# A minibinder against a DUF4442 protein

Our target is a DUF4442 domain-containing protein from an Acidobacteriota bacterium, possibly just one domain of it. The site combines a largely nonpolar helix near the N terminus, a neighboring strand and the adjoining loops.

Here is the target: MYIGALVVGAEVAAGLMAWRRIDESGVPINLLFKDIRGDFLRRPDADVFFTCTEGKEIDRLVEKAAETGERQEMPLNIIVTVPSTAGDDPVARFTMTLTIKKK

And here is the starting binder, 88 residues long: DEKYNLVKVKIEKGKDGPTVTVVYKKEKKIDLKKFRAMLEEAIKNGDLSKSQLKYLKKMHRIGAKIQMTEKEGKEVEKIFEEVLKEMQ

A model of the two together, with the target as the first chain:
């Protein structure tokens, strides 16, 4: 898998999570990813899974942004796996800084 | 040559709240019928909202320039547009 495609996959997973939590909050919010950092451990050679697990932390961030009206930030971690060939061992890891502000 | 296409979006309850998993499959050619069915199934199951689908469409525009032909990119974009209209 091309490195640029891995970055896109990570951003998709992070963004789908963040937008889901924002939608469920009912709060109008501007969303950006401030930066991205990636560790490429093994070349993906089959179906690639991108997982983001920090939904509860995002909910807290959204609540704080709504209450304060101020910009709030947190890291999101995205784990990349290829279960068919590497099991649960990550083939890449991404950290993306989610930055949000109430509209 | 080698293309990776989004084939699954799943939101599940995890230990620390909701978890999102997206799956990309290595394919020679995108299967447009399967792609559309995947989006529709995810929407039906509550795994994709309208806002998430708009975000996916935006990310598709970025990713298509890297991994697919202009014709394939336009066909996928049309699917996003049609599915978004149906969510009305």
């Amino acid at each position: 898998m091309y490195i640029g495609a891995l970055v896109v996959g990570a951003e998709v997973a992070a963004g789908l999570m963040a937008w889901r939590r924002i939608d469920e909050s009912g709060v109008p919010i501007n969303l950006l990813f401030k930066d991205i950092r990636g560790d490429f451990l093994r070349r993906p050679d089959a179906d690639v899974f991108f997982t983001c697990t920090e939904g509860k932390e995002i909910d807290r961030l959204v609540e704080k942004a709504a209450e304060t009206g101020e910009r709030q930030e947190m890291p999101l971690n995205i784990i990349v796996t290829v279960p068919s060939t590497a099991g649960d061992d990550p083939v890449a890891r991404f950290t993306m800084t989610l930055t949000i502000k109430k509209k | 040559d080698e293309k990776y296409n989004l084939v699954k979006v799943k939101i599940e309850k995890g230990k620390d709240g909701p978890t999102v998993t997206v799956v990309y499959k290595k394919e020679k050619k995108i299967d447009l019928k399967k792609f559309r069915a995947m989006l529709e199934e995810a929407i039906k199951n509550g795994d994709l909202s309208k806002s998430q689908l708009k975000y996916l469409k935006k990310m598709h525009r970025i990713g298509a320039k890297i991994q697919m032909t202009e014709k394939e990119g336009k066909e996928v974009e049309k699917i996003f547009e049609e599915v978004l209209k149906e969510m009305q």

The binder's second strand pairs with the target strand around F50, while its second helix lies along the target helix from G4 to D23. All structures and binding effects we discuss come from prediction, and none from experiment. Each trial mutates the best binder so far, which we call the template.

## The binder's helix and pairing strand

Trial 1 is I66→L, and the ranking stays about level. Near the end of the binder's helix, either side chain rests against target G4. They match in size and hydrophobicity, so the branching seems to matter little. We keep isoleucine.

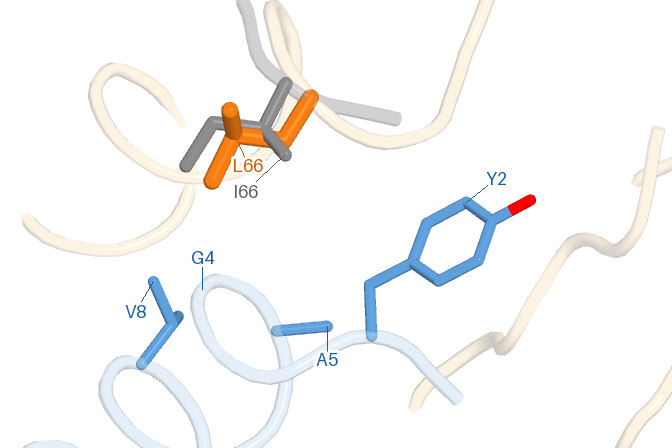
I66→L beside target Y2, G4, A5 and V8, with the old side chain gray, the new one orange and target residues blue. Only one of the repeated predictions is pictured each time, with dashes for its possible hydrogen bonds; only those that persist from model to model count as bonds in the text.

In trial 2, L56→N, the design ranks far lower. Leucine reaches from the binder's helix to target V12 and L16; with asparagine, no reliable binding arrangement emerges. Probably this greasy patch offers an amide no hydrogen-bond partners to replace water.

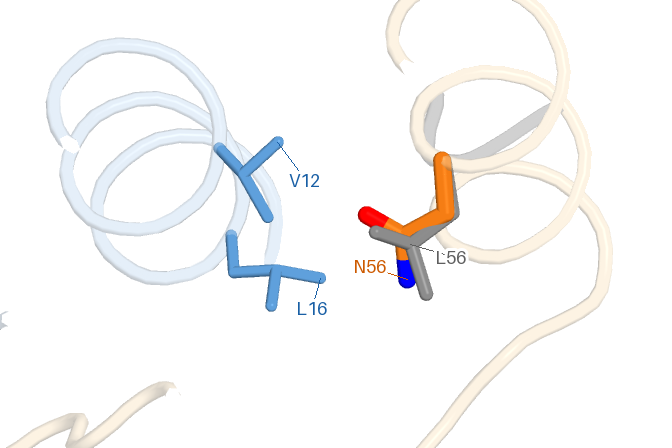
L56→N with target V12 and L16.

With V22→Y, trial 3, the modelled interface deteriorates sharply. Valine, on the pairing strand, meets target V12, A13 and F50. Tyrosine keeps the backbone bond to F50 but trades A13 for G9, and farther along, binder P18 and T21 lose hydrogen bonds to the target. The ring is likely too bulky, disturbing the pairing. The template stands.

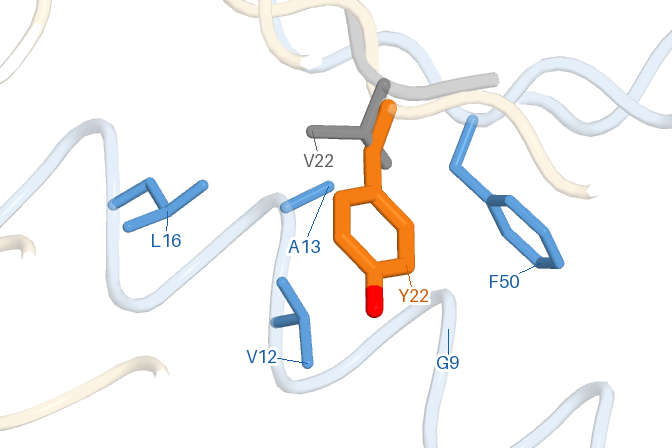
V22→Y among target G9, V12, A13, L16 and F50.

## Around the target's N terminus

Trial 4, G63→F, ranks higher. Glycine in the binder's helix only grazes target V8, whereas phenylalanine covers both A5 and V8, and binder I62 now reaches V8 too. Although some contacts elsewhere lapse, the ring seems to fill an empty nonpolar space. This becomes the template.

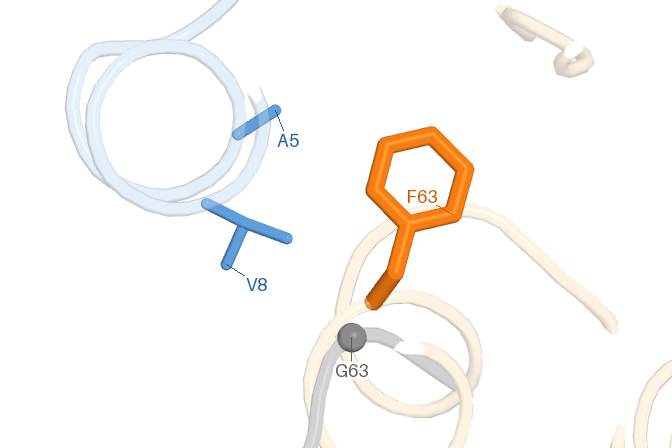
G63→F beside target A5 and V8.

For trial 5 we have Y4→I/Q52→S, which ranks far lower. In the template, Y4 on the first strand touches target M1 and V48 and hydrogen-bonds to the A46 backbone. Helical Q52 lies against target L16, W19 and R20, bonding to the L16 backbone. With both shortened, the prediction finds no convincing placement. We cannot tell which mutation is responsible, and we keep neither.

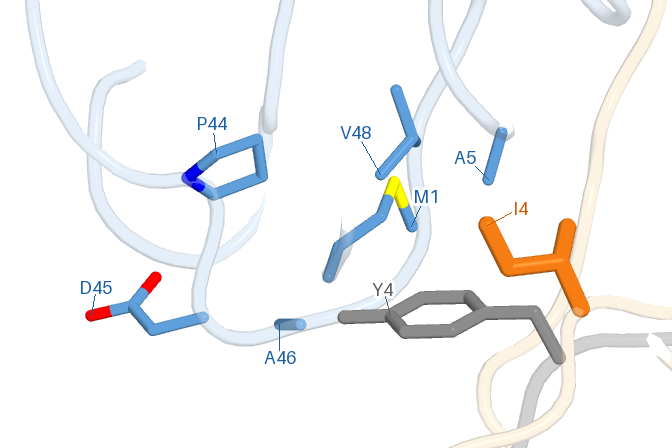
Y4→I with target M1, A5, A46 and V48.

Trial 6 brings Q67→M, and the modelled interface improves. Glutamine at the helix end contacts only target A5; methionine adds M1 and Y2. A flexible, nonpolar chain plausibly suits this hydrophobic corner better than an amide. We carry M67 forward.

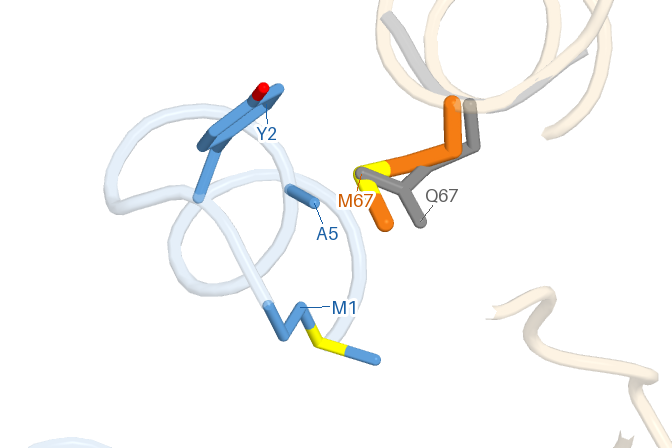
Q67→M beside target M1, Y2 and A5.

K26→N/M67→L, trial 7, ranks much lower. At the end of the pairing strand, lysine touches target A46 and hydrogen-bonds with D45 and D47, while asparagine makes no lasting contact. Leucine retains target A5 but loses M1 and Y2. Shorter reach could matter at either position, and both mutations are dropped.

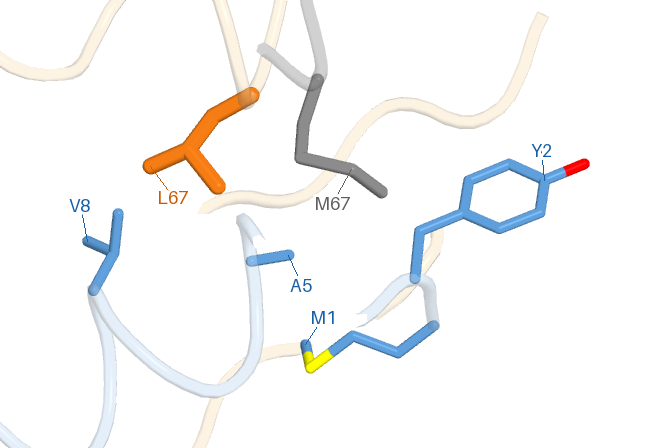
M67→L with target M1, Y2, A5 and V8.

Under D16→S/F63→T, trial 8, the modelled interface deteriorates. Binder D16, in a loop, has a backbone hydrogen bond to target K56, which serine merely brushes. Threonine keeps target V8 but gives up the ring's contacts with M1 and A5. That fits the value of bulk at 63, though the loop mutation may contribute. The template is unchanged.

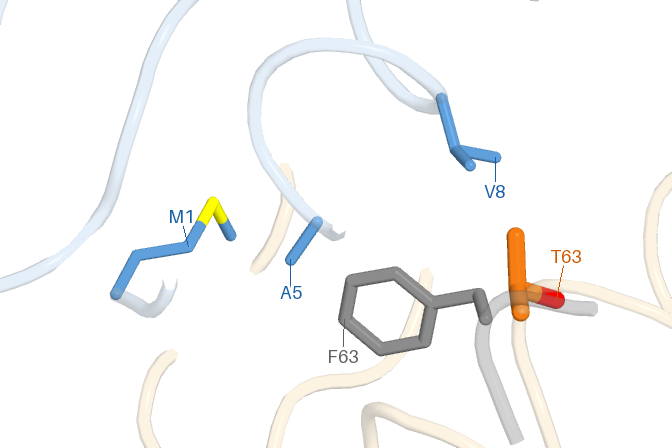
F63→T beside target M1, A5 and V8.

## The far end of the target helix and the paired strands

Trial 9, S51→L/Q52→M, ranks higher. At the start of the binder's helix, leucine gives up serine's hydrogen bond to target D23 but stays against it and adds W19. Methionine keeps glutamine's contacts with target L16, W19 and R20, without the hydrogen bond. Nonpolar cover around the tryptophan may outweigh the lost bonds, but the credit belongs to the pair. Both enter the template.

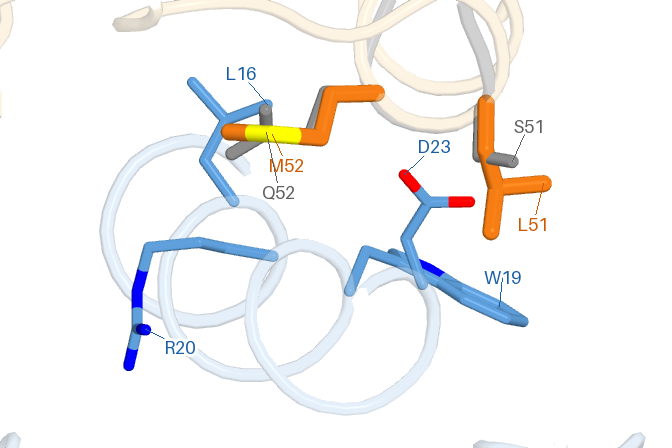
S51→L/Q52→M with target L16, W19, R20 and D23.

The design ranks lower in trial 10, with V20→T. On the pairing strand, valine touches target A13 and M17. Threonine keeps M17 and the backbone bond to target C52 but loses A13. The shapes are nearly identical, so the likely cost is a hydroxyl in nonpolar surroundings. Valine stays.

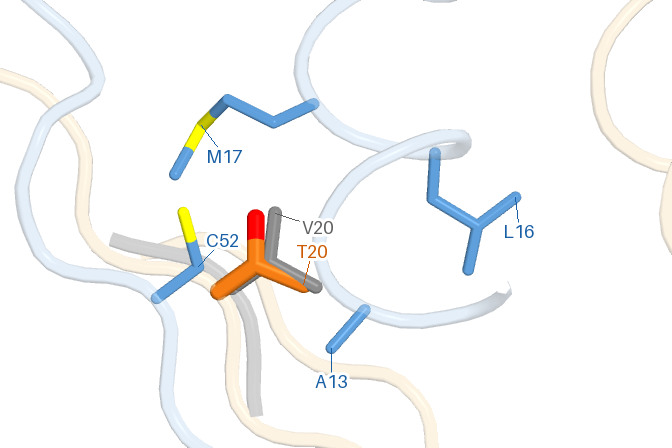
V20→T among target A13, L16, M17 and C52.

S49→K, in trial 11, leaves the ranking essentially unchanged. Serine, in the loop before the helix, hydrogen-bonds to target D23; lysine leans on D23 and forms a salt bridge with target E24. Water may compete with this ion pair, leaving little net gain. We retain serine.

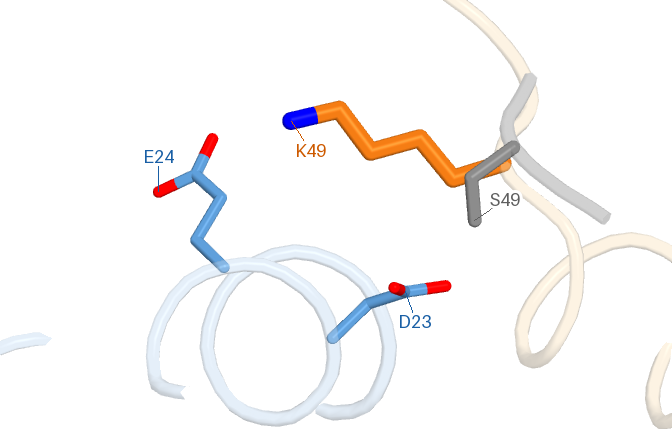
S49→K beside target D23 and E24.

In trial 12 we see K26→R/L56→F, and the modelled interface deteriorates badly. Arginine preserves lysine's contacts with target D45, A46 and D47. Phenylalanine touches target V12 and L16, where leucine in this template touches only V12, while binder V22 and Y24 lose target F50 and G9, respectively. Crowding by the ring is possible, but the contacts do not clearly explain so large a drop, and neither mutation is tested alone. Both are discarded.

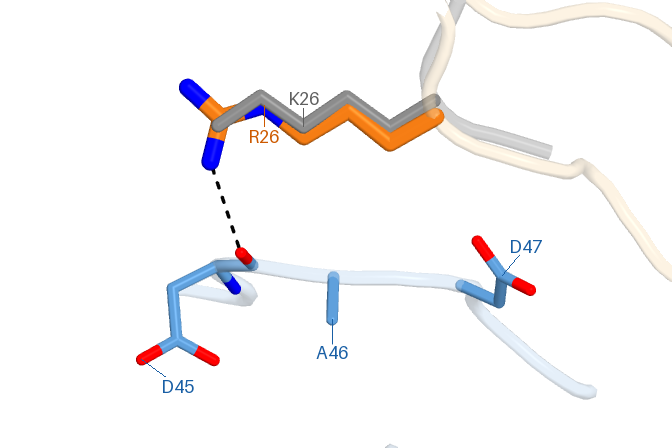
K26→R with target D45, A46 and D47.

Trial 13 is S49→A/M52→A, which ranks about the same. A49 touches target D23 without serine's hydrogen bond. A52 loses target L16 and R20 but keeps W19, and the backbones of binder residues 51 and 52 now bond to D23. Those bonds may compensate; either way, a long side chain at 52 looks dispensable here. The template remains.

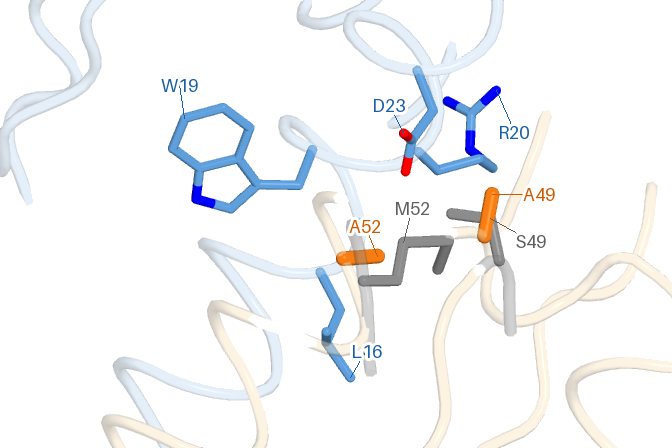
S49→A/M52→A with target L16, W19, R20 and D23.

## Along the target helix

With M59→W in trial 14, the modelled interface holds steady. Midway along the binder's helix, tryptophan meets the same target residues as methionine: V8, E11 and V12. There is apparently room for the larger group but no reward, so methionine stays.

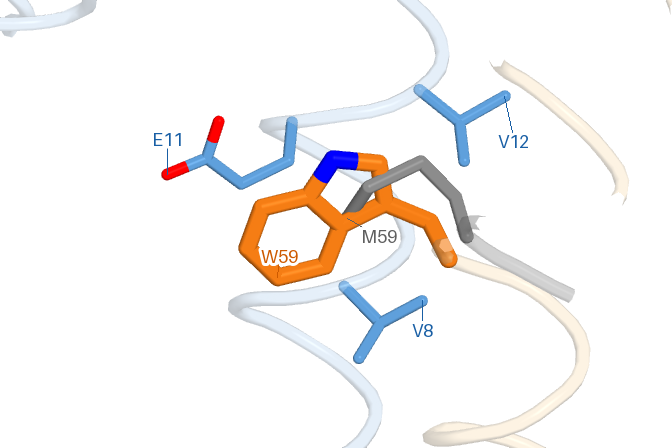
M59→W beside target V8, E11 and V12.

Trial 15, L48→H, ranks lower. This loop leucine only skims target L16, and histidine makes no persistent contact. Binder Y4 also lets go of target A46. So slight a local contact hardly explains the result; leucine may help support the binder's own fold. We keep it.

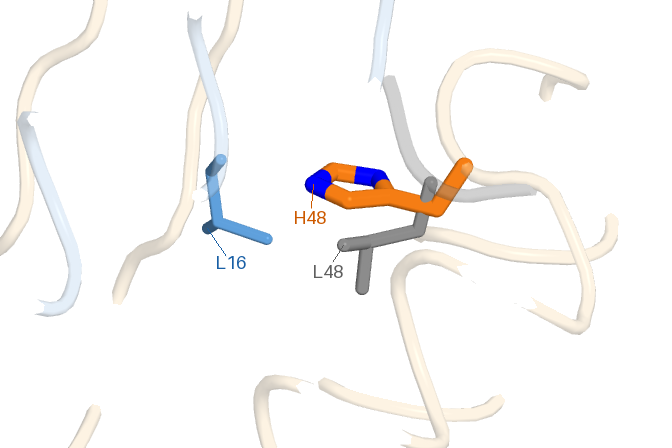
L48→H near target L16.

Y24→F in trial 16 makes no appreciable difference to the ranking. On the pairing strand, phenylalanine loses target G9 but keeps M1, F50 and the backbone bond to V48. Binder Y4 sheds contacts too. The ring seems to matter more than its hydroxyl, and the template keeps tyrosine.

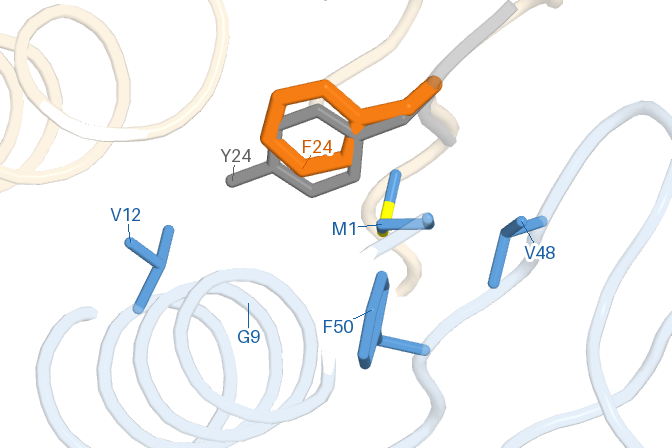
Y24→F among target M1, G9, V12, V48 and F50.

Trial 17, K25→R/M59→F, ranks level with the template. Arginine on the pairing strand maintains lysine's salt bridge with target D47, as its positive charge would suggest. Phenylalanine keeps target V8 and E11 but loses V12. The pair is tolerated without benefit and is not adopted.

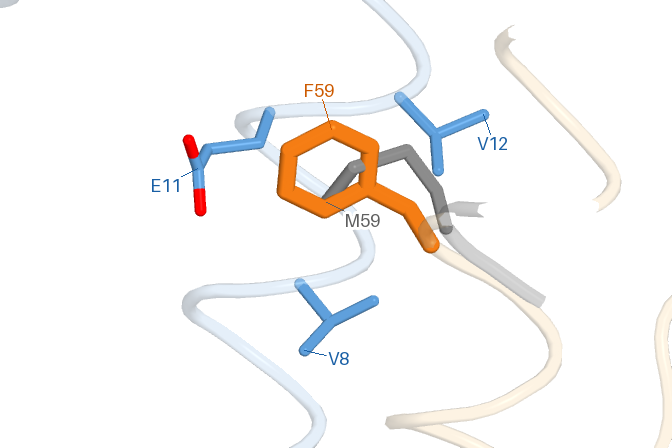
M59→F beside target V8, E11 and V12.

## The whole interface

The best design is the template from trial 9, carrying S51→L/Q52→M/G63→F/Q67→M. It ranks far higher than the start, and its interface is predicted with confidence.

Here is its sequence: DEKYNLVKVKIEKGKDGPTVTVVYKKEKKIDLKKFRAMLEEAIKNGDLSKLMLKYLKKMHRIFAKIMMTEKEGKEVEKIFEEVLKEMQ

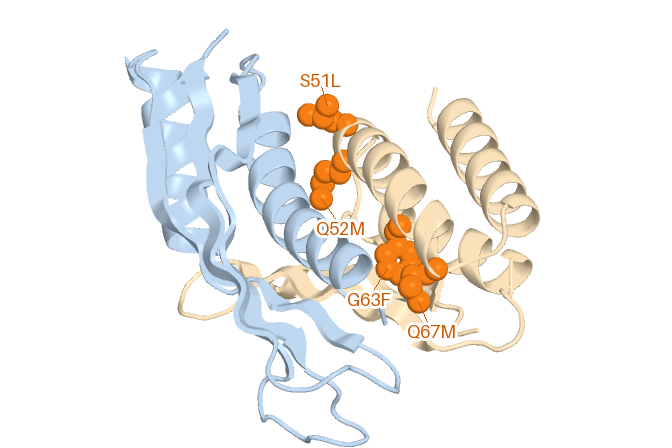
The final complex, with the target pale blue, the binder pale orange and side chains that differ from the start as orange spheres.

So what does this target want? The predictions favor a strand paired with target V48, F50 and C52, with small nonpolar side chains at binder positions 20 and 22 and an aromatic ring at 24. Beside these, a positive residue at 25 meets target D47, and binder Y4 and K26 hold the loop around target A46, although none of these is mutated alone.

On the binder's helix, they favor leucine at 56, a large hydrophobic group at 63 over target A5 and V8, and methionine at 67 reaching target M1 and Y2. Leucine at 51 and methionine at 52 help as a pair near target W19. Positions 49, 52, 59 and 66 allow some variation.

The predictions argue against polar groups at binder positions 20 and 56, histidine in place of L48, and a large ring at 22 or possibly 56. Added bulk appears to pay where the interface has space left to fill.